# Reshaping a minibinder against a Planctomycetia acetyltransferase

The surface this binder covered was largely helical and greasy, with aromatic and aliphatic side chains in the middle and positive charges around the rim. It belongs to a putative acetyltransferase from Planctomycetia, and the 72-residue minibinder met it mainly with its first and third helices.

Target sequence: MDLRSYRYDALLWFCNYVVAAFPSARLRHVFYKKFMKVKMAKGSHICSSVWFDCRSGVSIGDNSVINQRCRLDGRGGLFIGANVSVSPDVSLITADHDMQDPLCSGRNRAVTIHEHVFIGSRAVILPGVTLHRGCVVAAGSVVTRDVEAHTIVAGVPARFIKKRMDELSYTTSGARHFI

Starting binder: DDDEDFDFDDDDEDDEEDAKELVKAAVKFMKKRGVPGAEEMLEEFMERFDSGNPNPFEIFEEFIEEFAERLR

Predicted structure:
């Protein structure tokens, strides 16, 4: 293991085990923006105990909230829009291995989450998925395919449940600074 | 604050204070884990910040490197 790989791993460990436990959201966010290169738009918030898979590739739009114990995997690009609510214990995964490859090669595929999406607790979003504007992922769901705008999906694997009612004019507000 | 058109503020004047705060928070973590030398690292790195140094986040990266070395 060369020195660059060692430093990279040490900084990632420091992020996930030390910084994540800081009670100050401001200090966590300073570290995330500077050393994890997270693009955090106005009013966005990352709660404590959030896990990062790598040191790049994550962007978070205006007012969006990433709750406790979420996994943010930037390896394939993780793009989170404005007014998104990511409930606790959600995994947003952008890399896996190709099980049909004799070498089991790694592969990266972006996850894109458009504005006003709500993702319920303990949901898992798999690589390459787009969550379109205003869709809802119910708690505990495993999303393997794109979710259409203004729809609610649930289950393992997630399937269409119903259309989401009404226009989406709310702001998720970064003022939710519990932690 | 939309009124100002501009989200201040990557105020670079605050970078040194932010980096110092990051070191202090990390040292508290070291102390809680019983890692020897935590106070000595704190004193050393506070001095580096005060010695007319270039980029305070570069000093913090040096801190992380020394932190990692002590874990070997």
């Amino acid at each position: 293991m060369d020195l660059r790989s060692y430093r990279y791993d040490a900084l990632l460990w420091f992020c996930n085990y030390v910084v994540a436990a800081f009670p100050s959201a401001r200090l966590r966010h300073v570290f995330y923006k500077k050393f994890m290169k997270v693009k955090m738009a106005k009013g966005s918030h990352i709660c404590s105990s959030v896990w990062f898979d790598c040191r790049s590739g994550v962007s978070i739009g205006d007012n969006s909230v990433i709750n406790q114990r979420c996994r943010l995997d930037g390896r394939g690009g993780l793009f989170i829009g404005a007014n998104v609510s990511v409930s606790p214990d959600v995994s947003l995964i952008t890399a896996d291995h190709d099980m049909q490859d004799p070498l089991c090669s790694g592969r990266n595929r972006a996850v894109t989450i458009h504005e006003h999406v709500f993702i319920g607790s303990r949901a898992v979003i798999l690589p390459g998925v787009t969550l379109h504007r205003g869709c809802v992922v119910a708690a505990g769901s495993v999303v393997t395919r794109d979710v259409e705008a203004h729809t609610i999906v649930a289950g393992v694997p997630a399937r269409f449940i119903k259309k989401r009612m009404d226009e989406l004019s709310y702001t998720t507000s970064g003022a939710r600074h519990f932690i | 604050d939309d009124d100002e058109d501009f989200d201040f503020d990557d105020d670079d004047e605050d970078d040194e204070e932010d980096a110092k705060e990051l070191v202090k928070a990390a040292v508290k973590f070291m102390k809680k884990r019983g890692v020897p030398g935590a106070e000595e690292m704190l004193e050393e790195f506070m001095e580096r910040f005060d010695s007319g140094n270039p980029n305070p986040f570069e000093i913090f990266e040096e801190f992380i490197e020394e932190f990692a070395e002590r874990l070997r």

All structures and outcomes here came from computational prediction and may not reflect real binding. A script chose the substitutions, and each mutant was built on and compared with the best design so far, the incumbent.

## D2S/F67H

The binder's Asp2, in a loop, grazed the target's Lys42, while its Phe67, in helix 3, lay against the target's Trp13 and Phe14. D2S/F67H was evaluated for its effect on binding, and the prediction was neutral. Ser2 found no lasting partner, and His67 kept both aromatic neighbors, suggesting that another flat ring could serve here. The starting design remained the incumbent.

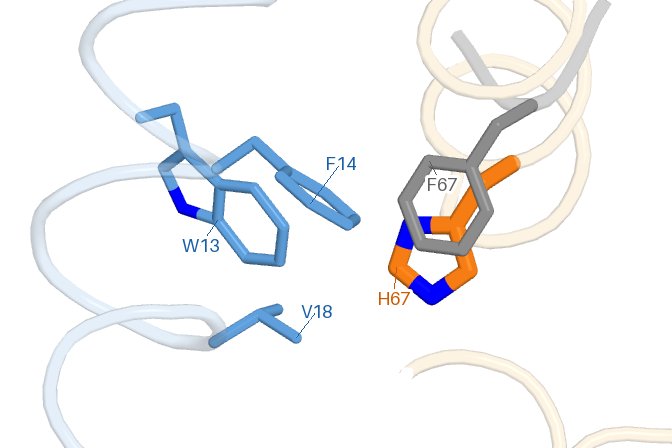
F67H beside the target's Trp13, Phe14 and Val18, with the old side chain gray, the new one orange and target residues blue. Dashes in these pictures mark polar contacts in a single prediction; the description keeps to bonds found in a majority of the models.

## E61D/A68G

In binder helix 3, Glu61 rested on the target's Phe35, and Ala68 made a backbone hydrogen bond to the target's Tyr6. Put simply, E61D/A68G was predicted to make the binder stick far less tightly. Asp61 traded Phe35 for a salt bridge with the target's Arg7, and Gly68 hardly reached Tyr6. Both residues are poor helix formers, so lost packing and a less stable helix may each have contributed.

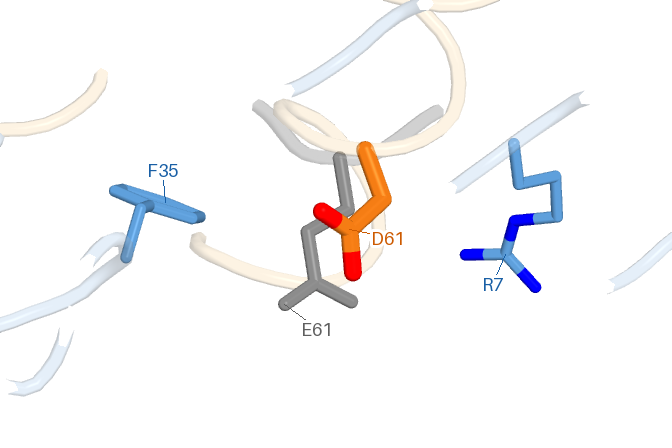
E61D with the target's Arg7 and Phe35.

## F57V/I64L

The binder's Phe57 covered the target's Val30, Lys34 and Phe35, and its Ile64, also in helix 3, met Leu11 and Phe14. In the computational screen, F57V/I64L was predicted to weaken binding greatly. Leu64 kept its partners, but Val57 only brushed Phe35, and the binder shifted. Losing the broad ring seemed the likelier cause, though neither substitution was tested alone.

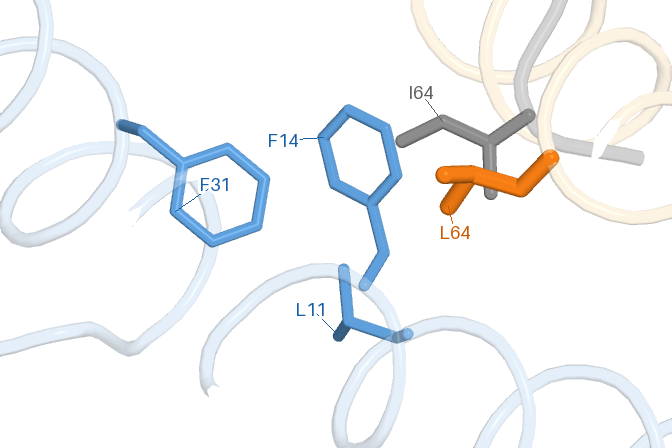
I64L with the target's Leu11, Phe14 and Phe31.

## D18N/E61K

Asp18, in binder helix 1, formed a salt bridge with the target's Arg26 and touched its Val30; the binder's Glu61 leaned on Phe35. Relative to the incumbent, D18N/E61K gave an equivalent predicted binder and was not kept. Asn18 hydrogen-bonded to Arg26 and still met Val30, while Lys61 stayed on Phe35. At position 61, a long carbon stem apparently mattered more than the charge at its tip.

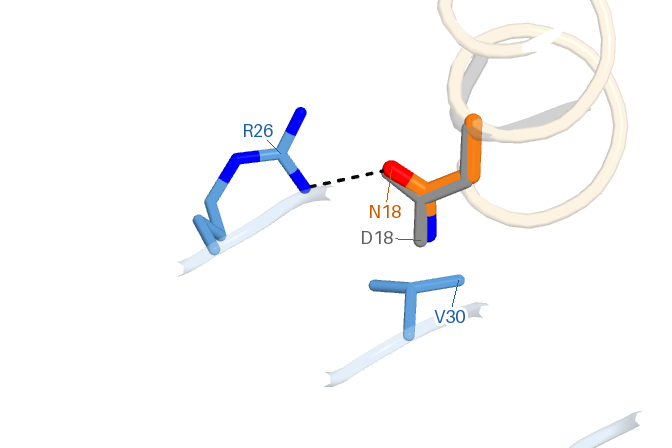
D18N with the target's Arg26 and Val30.

## D2W/A26Y

This mutant changed the binder's Asp2, loosely near the target's Lys42, and its Ala26, which faced the target's Phe14 from helix 1. The D2W/A26Y variant was expected to be far less able to bind. The model could not place it reliably, so there were no new contacts to read. Tyrosine may have been too large for the space an alanine had filled, though Trp2 could also have contributed.

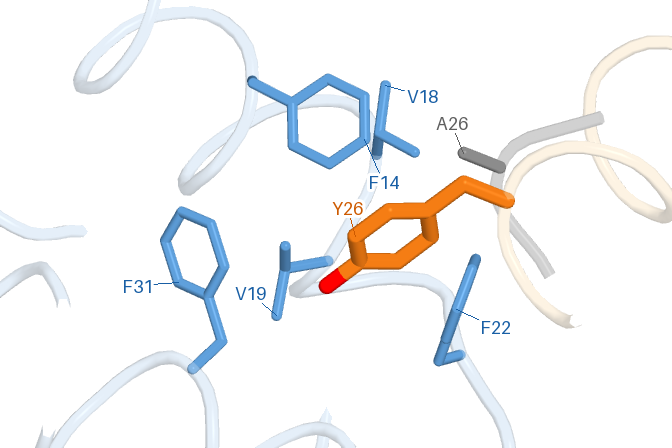
A26Y with the target's Phe14, Val18, Val19, Phe22 and Phe31.

## L22N/F60W

Leu22, in binder helix 1, touched the target's Phe22 and Leu27, while Phe60, in helix 3, nestled among the target's Phe14, Phe31 and Phe35. When L22N/F60W was evaluated, the computed call was strongly unfavorable. No trustworthy binding arrangement emerged. A polar amide in an oily patch and a larger ring in a snug site were both plausible culprits.

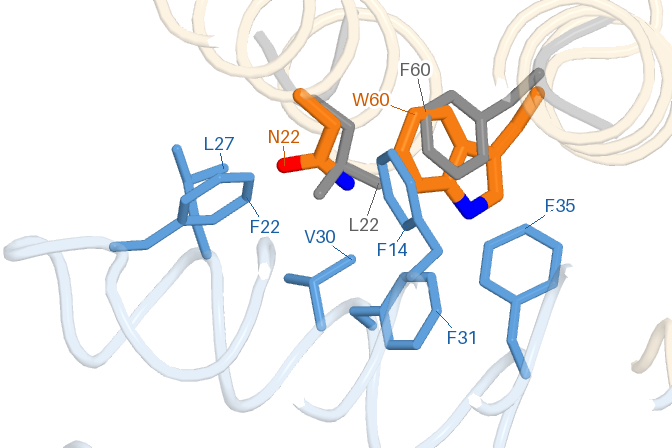
F60W and L22N laid onto the earlier design's pose, with the target's Phe14, Phe22, Leu27, Phe31 and Phe35.

## A26Y/F60W

The binder's Ala26 and Phe60 both contacted the target's Phe14, with Phe60 also reaching Phe31 and Phe35. In short, A26Y/F60W was modelled as sticking far less tightly. Its position on the target was again uncertain. Each substitution had now appeared in two heavy losses, consistent with crowding around Phe14, although neither had been isolated.

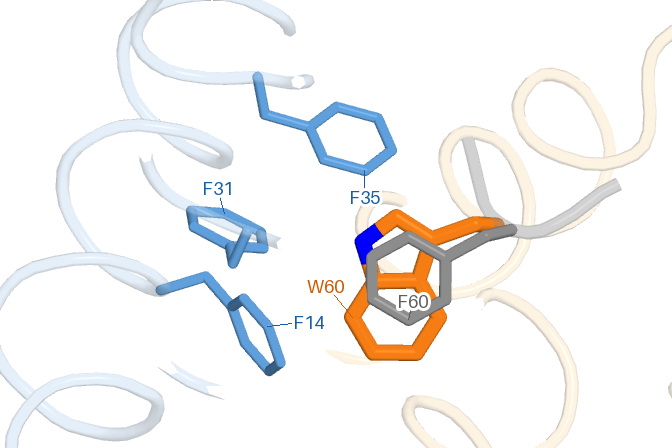
F60W with the target's Phe14, Phe31 and Phe35.

## D2Q/F60Y

The binder's Asp2 skimmed the target's Lys42, and its Phe60 occupied the cluster of target phenylalanines. The screen predicted that D2Q/F60Y would leave binding about unchanged, and the incumbent stayed. Gln2 had no consistent contact, while Tyr60 retained the target's Phe14, Phe31 and Phe35. The site seemed to accept an added hydroxyl more readily than tryptophan's fused rings.

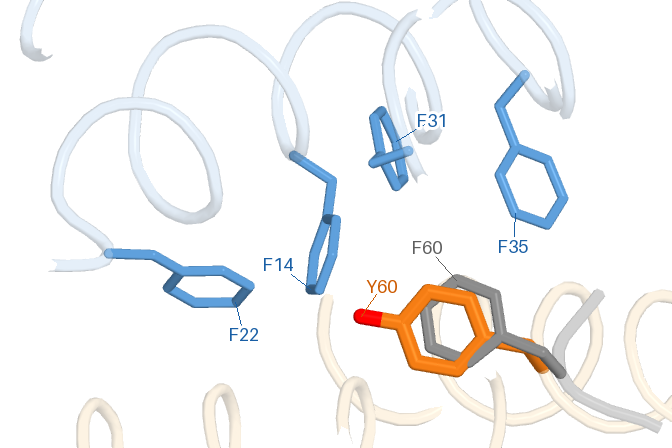
F60Y with the target's Phe14, Phe22, Phe31 and Phe35.

## D18W/L22V

On binder helix 1, Asp18 engaged the target's Arg26 and Val30, and Leu22 met its Phe22 and Leu27. Against the incumbent, D18W/L22V made a far poorer predicted binder. Trp18 gave up Arg26, hydrogen-bonded to the backbone of Leu27 and spread over Leu27, Val30, Phe31 and Phe35. Val22 kept the old partners and added Phe14. These contacts did not explain the loss, though the bulky indole may have displaced the binder's Phe57, which left Val30.

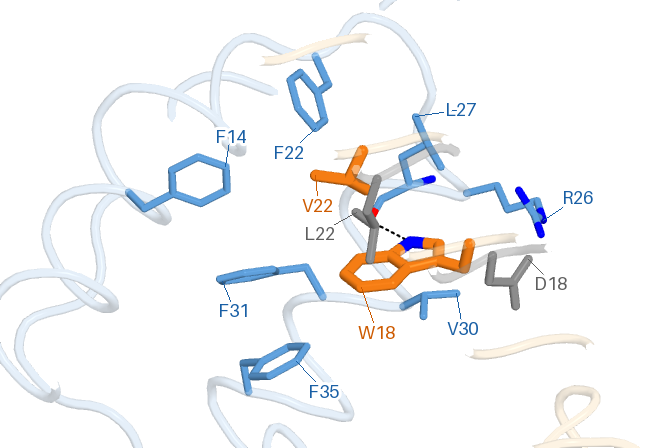
D18W and L22V with the target's Phe14, Phe22, Arg26, Leu27, Val30, Phe31 and Phe35.

## D18Y/A25R

The binder's Asp18 paired with the target's Arg26 and touched Val30, while Ala25, further along helix 1, sat against the target's Phe22. The D18Y/A25R variant was predicted to be less able to bind. Arg25 stayed on Phe22, and Tyr18 lay across Leu27, Val30 and Phe31, hydrogen-bonding to the target's backbone. The binder moved, and neither position 18 nor its Glu21 still bridged to Arg26. A large ring at 18 may again have upset the seating of helix 1.

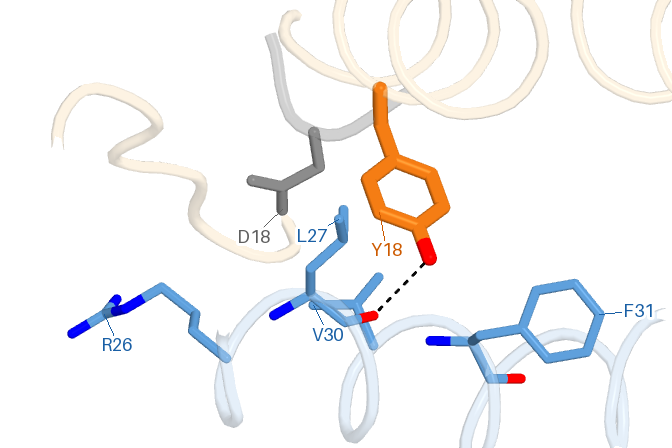
D18Y with the target's Arg26, Leu27, Val30 and Phe31.

## E21F/L22I

The binder's Glu21 made a salt bridge with the target's Arg26 and touched Leu27; its neighbor Leu22 contacted the target's Phe22 and Leu27. The predicted verdict on E21F/L22I was strongly unfavorable. Phe21 kept only Leu27, while Ile22 left Leu27 and met Phe14, Phe22 and Phe31. The missing salt bridge could have been responsible, as could isoleucine, which like valine branches close to the backbone.

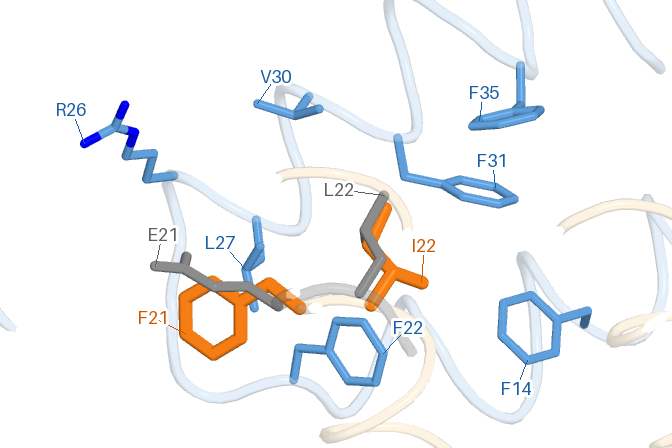
L22I and E21F with the target's Phe14, Phe22, Arg26, Leu27 and Phe31.

## L22E/I64M

Both binder residues here faced nonpolar surface: Leu22 met the target's Phe22 and Leu27, and Ile64 its Leu11 and Phe14. Put simply, L22E/I64M was expected to loosen the binder's grip greatly. The model settled on no dependable pose. Burying a carboxylate among hydrocarbons is costly, which made Glu22 the natural suspect, without clearing Met64.

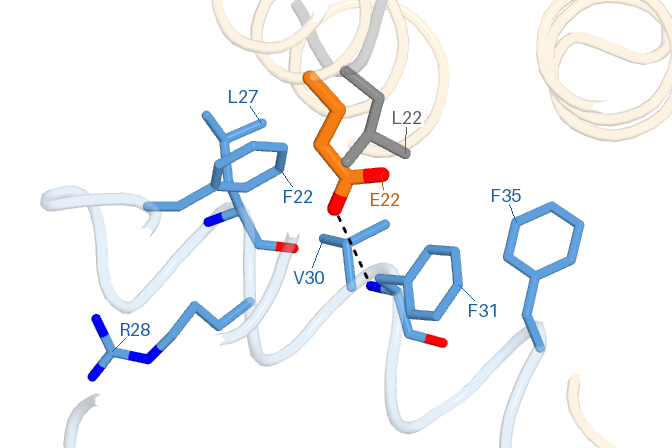
L22E with the target's Phe22, Leu27, Arg28, Val30, Phe31 and Phe35.

## E61L/A68Y

The binder's Glu61 lay on the target's Phe35, and its Ala68 met the target's Tyr6 through a backbone hydrogen bond. In the screen, E61L/A68Y was predicted to strengthen binding, and it became the incumbent. Leu61 packed against Arg7 as well as Phe35, while Tyr68 covered Tyr6, Ala10 and Trp13. The binder's Phe6, in a loop, also reached the target's Arg7, Leu11 and Arg55. Burying more nonpolar surface probably helped, though the credit could not be divided.

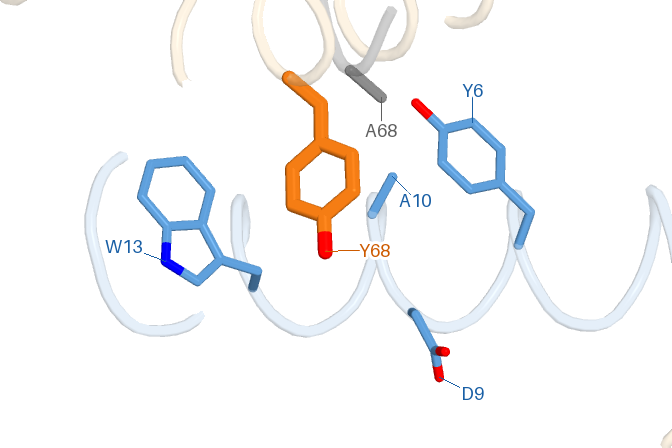
A68Y with the target's Tyr6, Asp9, Ala10 and Trp13.

## D18V/L71M

The binder's Asp18 still engaged the target's Arg26 and Val30, and its Leu71, at the end of helix 3, touched Trp13. Relative to the new incumbent, D18V/L71M gave a comparable predicted binder and was set aside. Valine kept Val30 without the salt bridge, Met71 kept Trp13, and the binder's Phe6 lost its new contacts. Taken with the asparagine, tryptophan and tyrosine mutants, this suggested that size mattered more than charge at position 18.

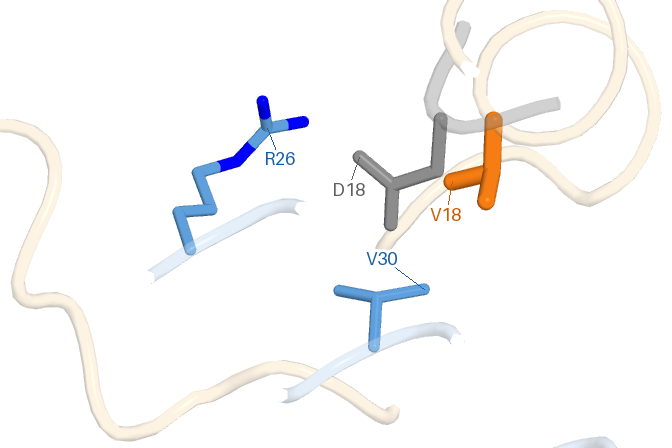
D18V with the target's Arg26 and Val30.

## A19M/I64V

Ala19, in binder helix 1, had no regular contact with the target, while the binder's Ile64 sat on the target's Ala10, Leu11 and Phe14. The A19M/I64V variant was predicted to be better able to bind, and took over as incumbent. Met19 reached the target's Phe35, Val64 kept isoleucine's partners, and the binder's Leu61 gained Leu11. Methionine may have filled unused space while the smaller valine let helix 3 settle, but the two were only tested together.

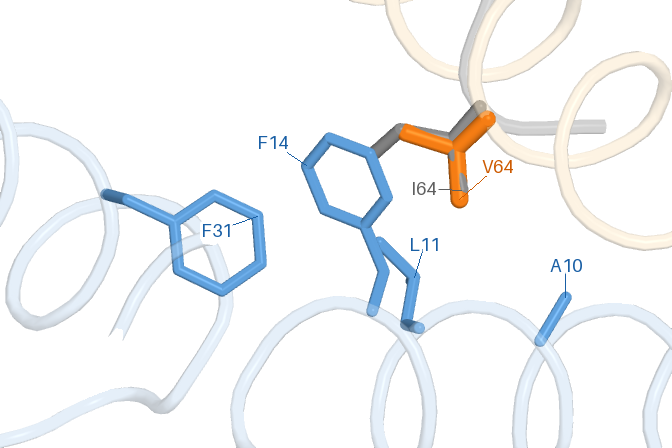
I64V with the target's Ala10, Leu11, Phe14 and Phe31.

## E65V/E69A

In binder helix 3, Glu65 lay against the target's Tyr6 and Arg7 and formed a salt bridge with the latter, while Glu69 hydrogen-bonded to Tyr6. On evaluation, the computed call for E65V/E69A was neutral, so the incumbent held. Val65 preserved the packing, and Ala69 only skimmed Tyr6. The polar links may have been worth little at this edge, where water competes for them.

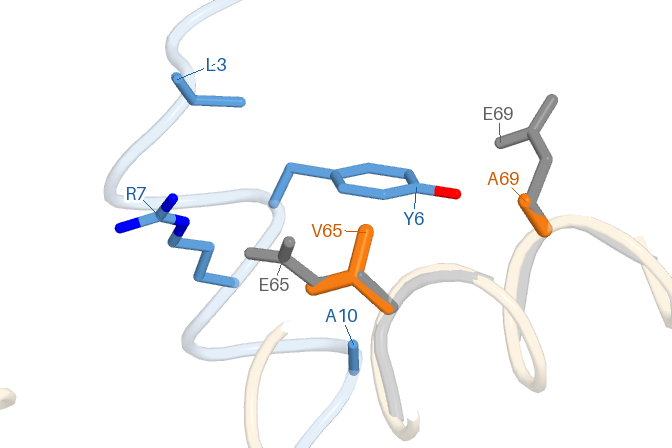
E65V and E69A with the target's Leu3, Tyr6, Arg7 and Ala10.

## A25L/E69A

The binder's Ala25 touched the target's Phe22, and its Glu69 hydrogen-bonded to the target's Tyr6. Simply put, A25L/E69A was modelled as sticking about as well as before, and was not adopted. Leu25 found no partner beyond Phe22, so its extra bulk seemed to buy little. Ala69 reached Tyr6 through a backbone hydrogen bond, again suggesting that the glutamate was dispensable.

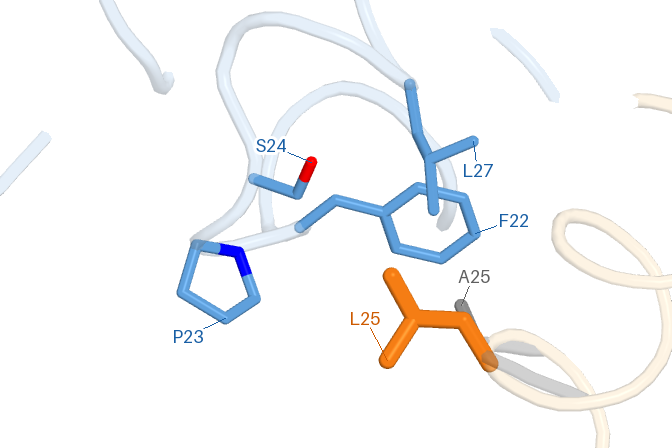
A25L with the target's Phe22, Pro23, Ser24 and Leu27.

## L22M/L71A

In the incumbent, the binder's Leu22 contacted the target's Phe22, Leu27 and Phe31, and its Leu71 touched Trp13. The screen predicted essentially unchanged binding for L22M/L71A, which was not carried forward. Met22 and Ala71 retained all of those partners. Unlike the earlier replacements at 22, methionine resembles leucine in being nonpolar and unbranched next to the backbone, which may explain why it was tolerated.

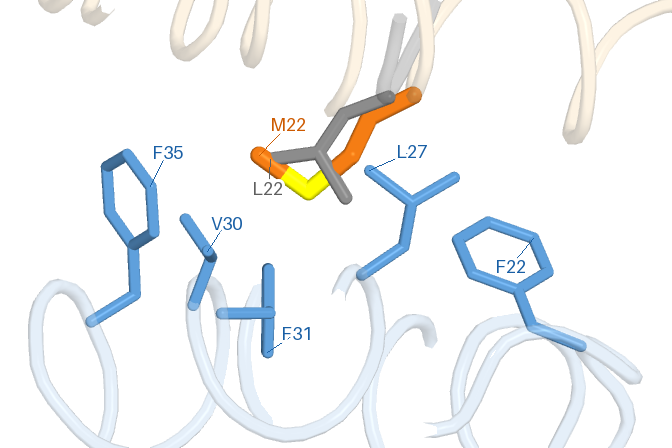
L22M with the target's Phe22, Leu27, Val30, Phe31 and Phe35.

## The final design

The best design carried A19M/E61L/I64V/A68Y. It was predicted to bind far better than the starting binder, and its interface was modelled with confidence.

Final binder: DDDEDFDFDDDDEDDEEDMKELVKAAVKFMKKRGVPGAEEMLEEFMERFDSGNPNPFEIFLEFVEEFYERLR

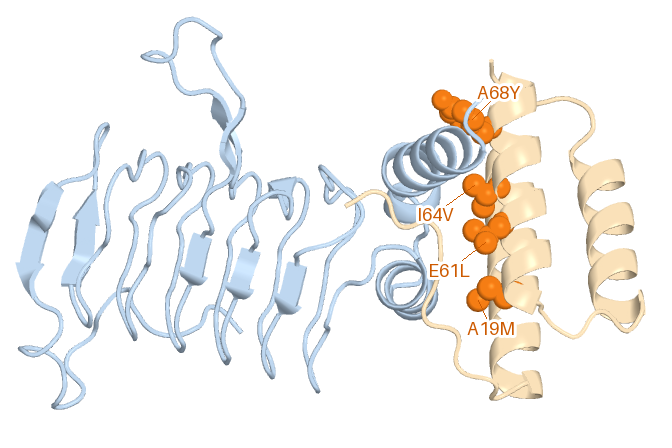
The final complex, with the target pale blue, the binder pale orange and side chains that differ from the start as orange spheres.

## What this target wants

The predictions favored a well-fitted hydrophobic core. On binder helix 3, that meant a broad ring at 57 over the target's Lys34 and Phe35, and phenylalanine or tyrosine at 60 among Phe14, Phe31 and Phe35. On helix 1, it meant leucine or methionine at 22 and a small residue at 26.

The predicted gains came in pairs: leucine at binder position 61 with tyrosine at 68, then methionine at 19 with valine at 64. Together they extended nonpolar contact around the target's Phe35 and along its surface from Tyr6 to Trp13.

The rim was more forgiving. Binder position 67 accepted histidine, 65, 69 and 71 tolerated smaller nonpolar residues, and 18 accepted compact ones without a charge. The binder's Glu21, paired with the target's Arg26, was present in every design that held up.

With the caveat that every substitution came with a partner, the predictions argued against large aromatics at binder positions 18 and 26, tryptophan at 60, and polar or beta-branched residues at 22. They also disfavored shrinking 57 and combining aspartate at 61 with glycine at 68.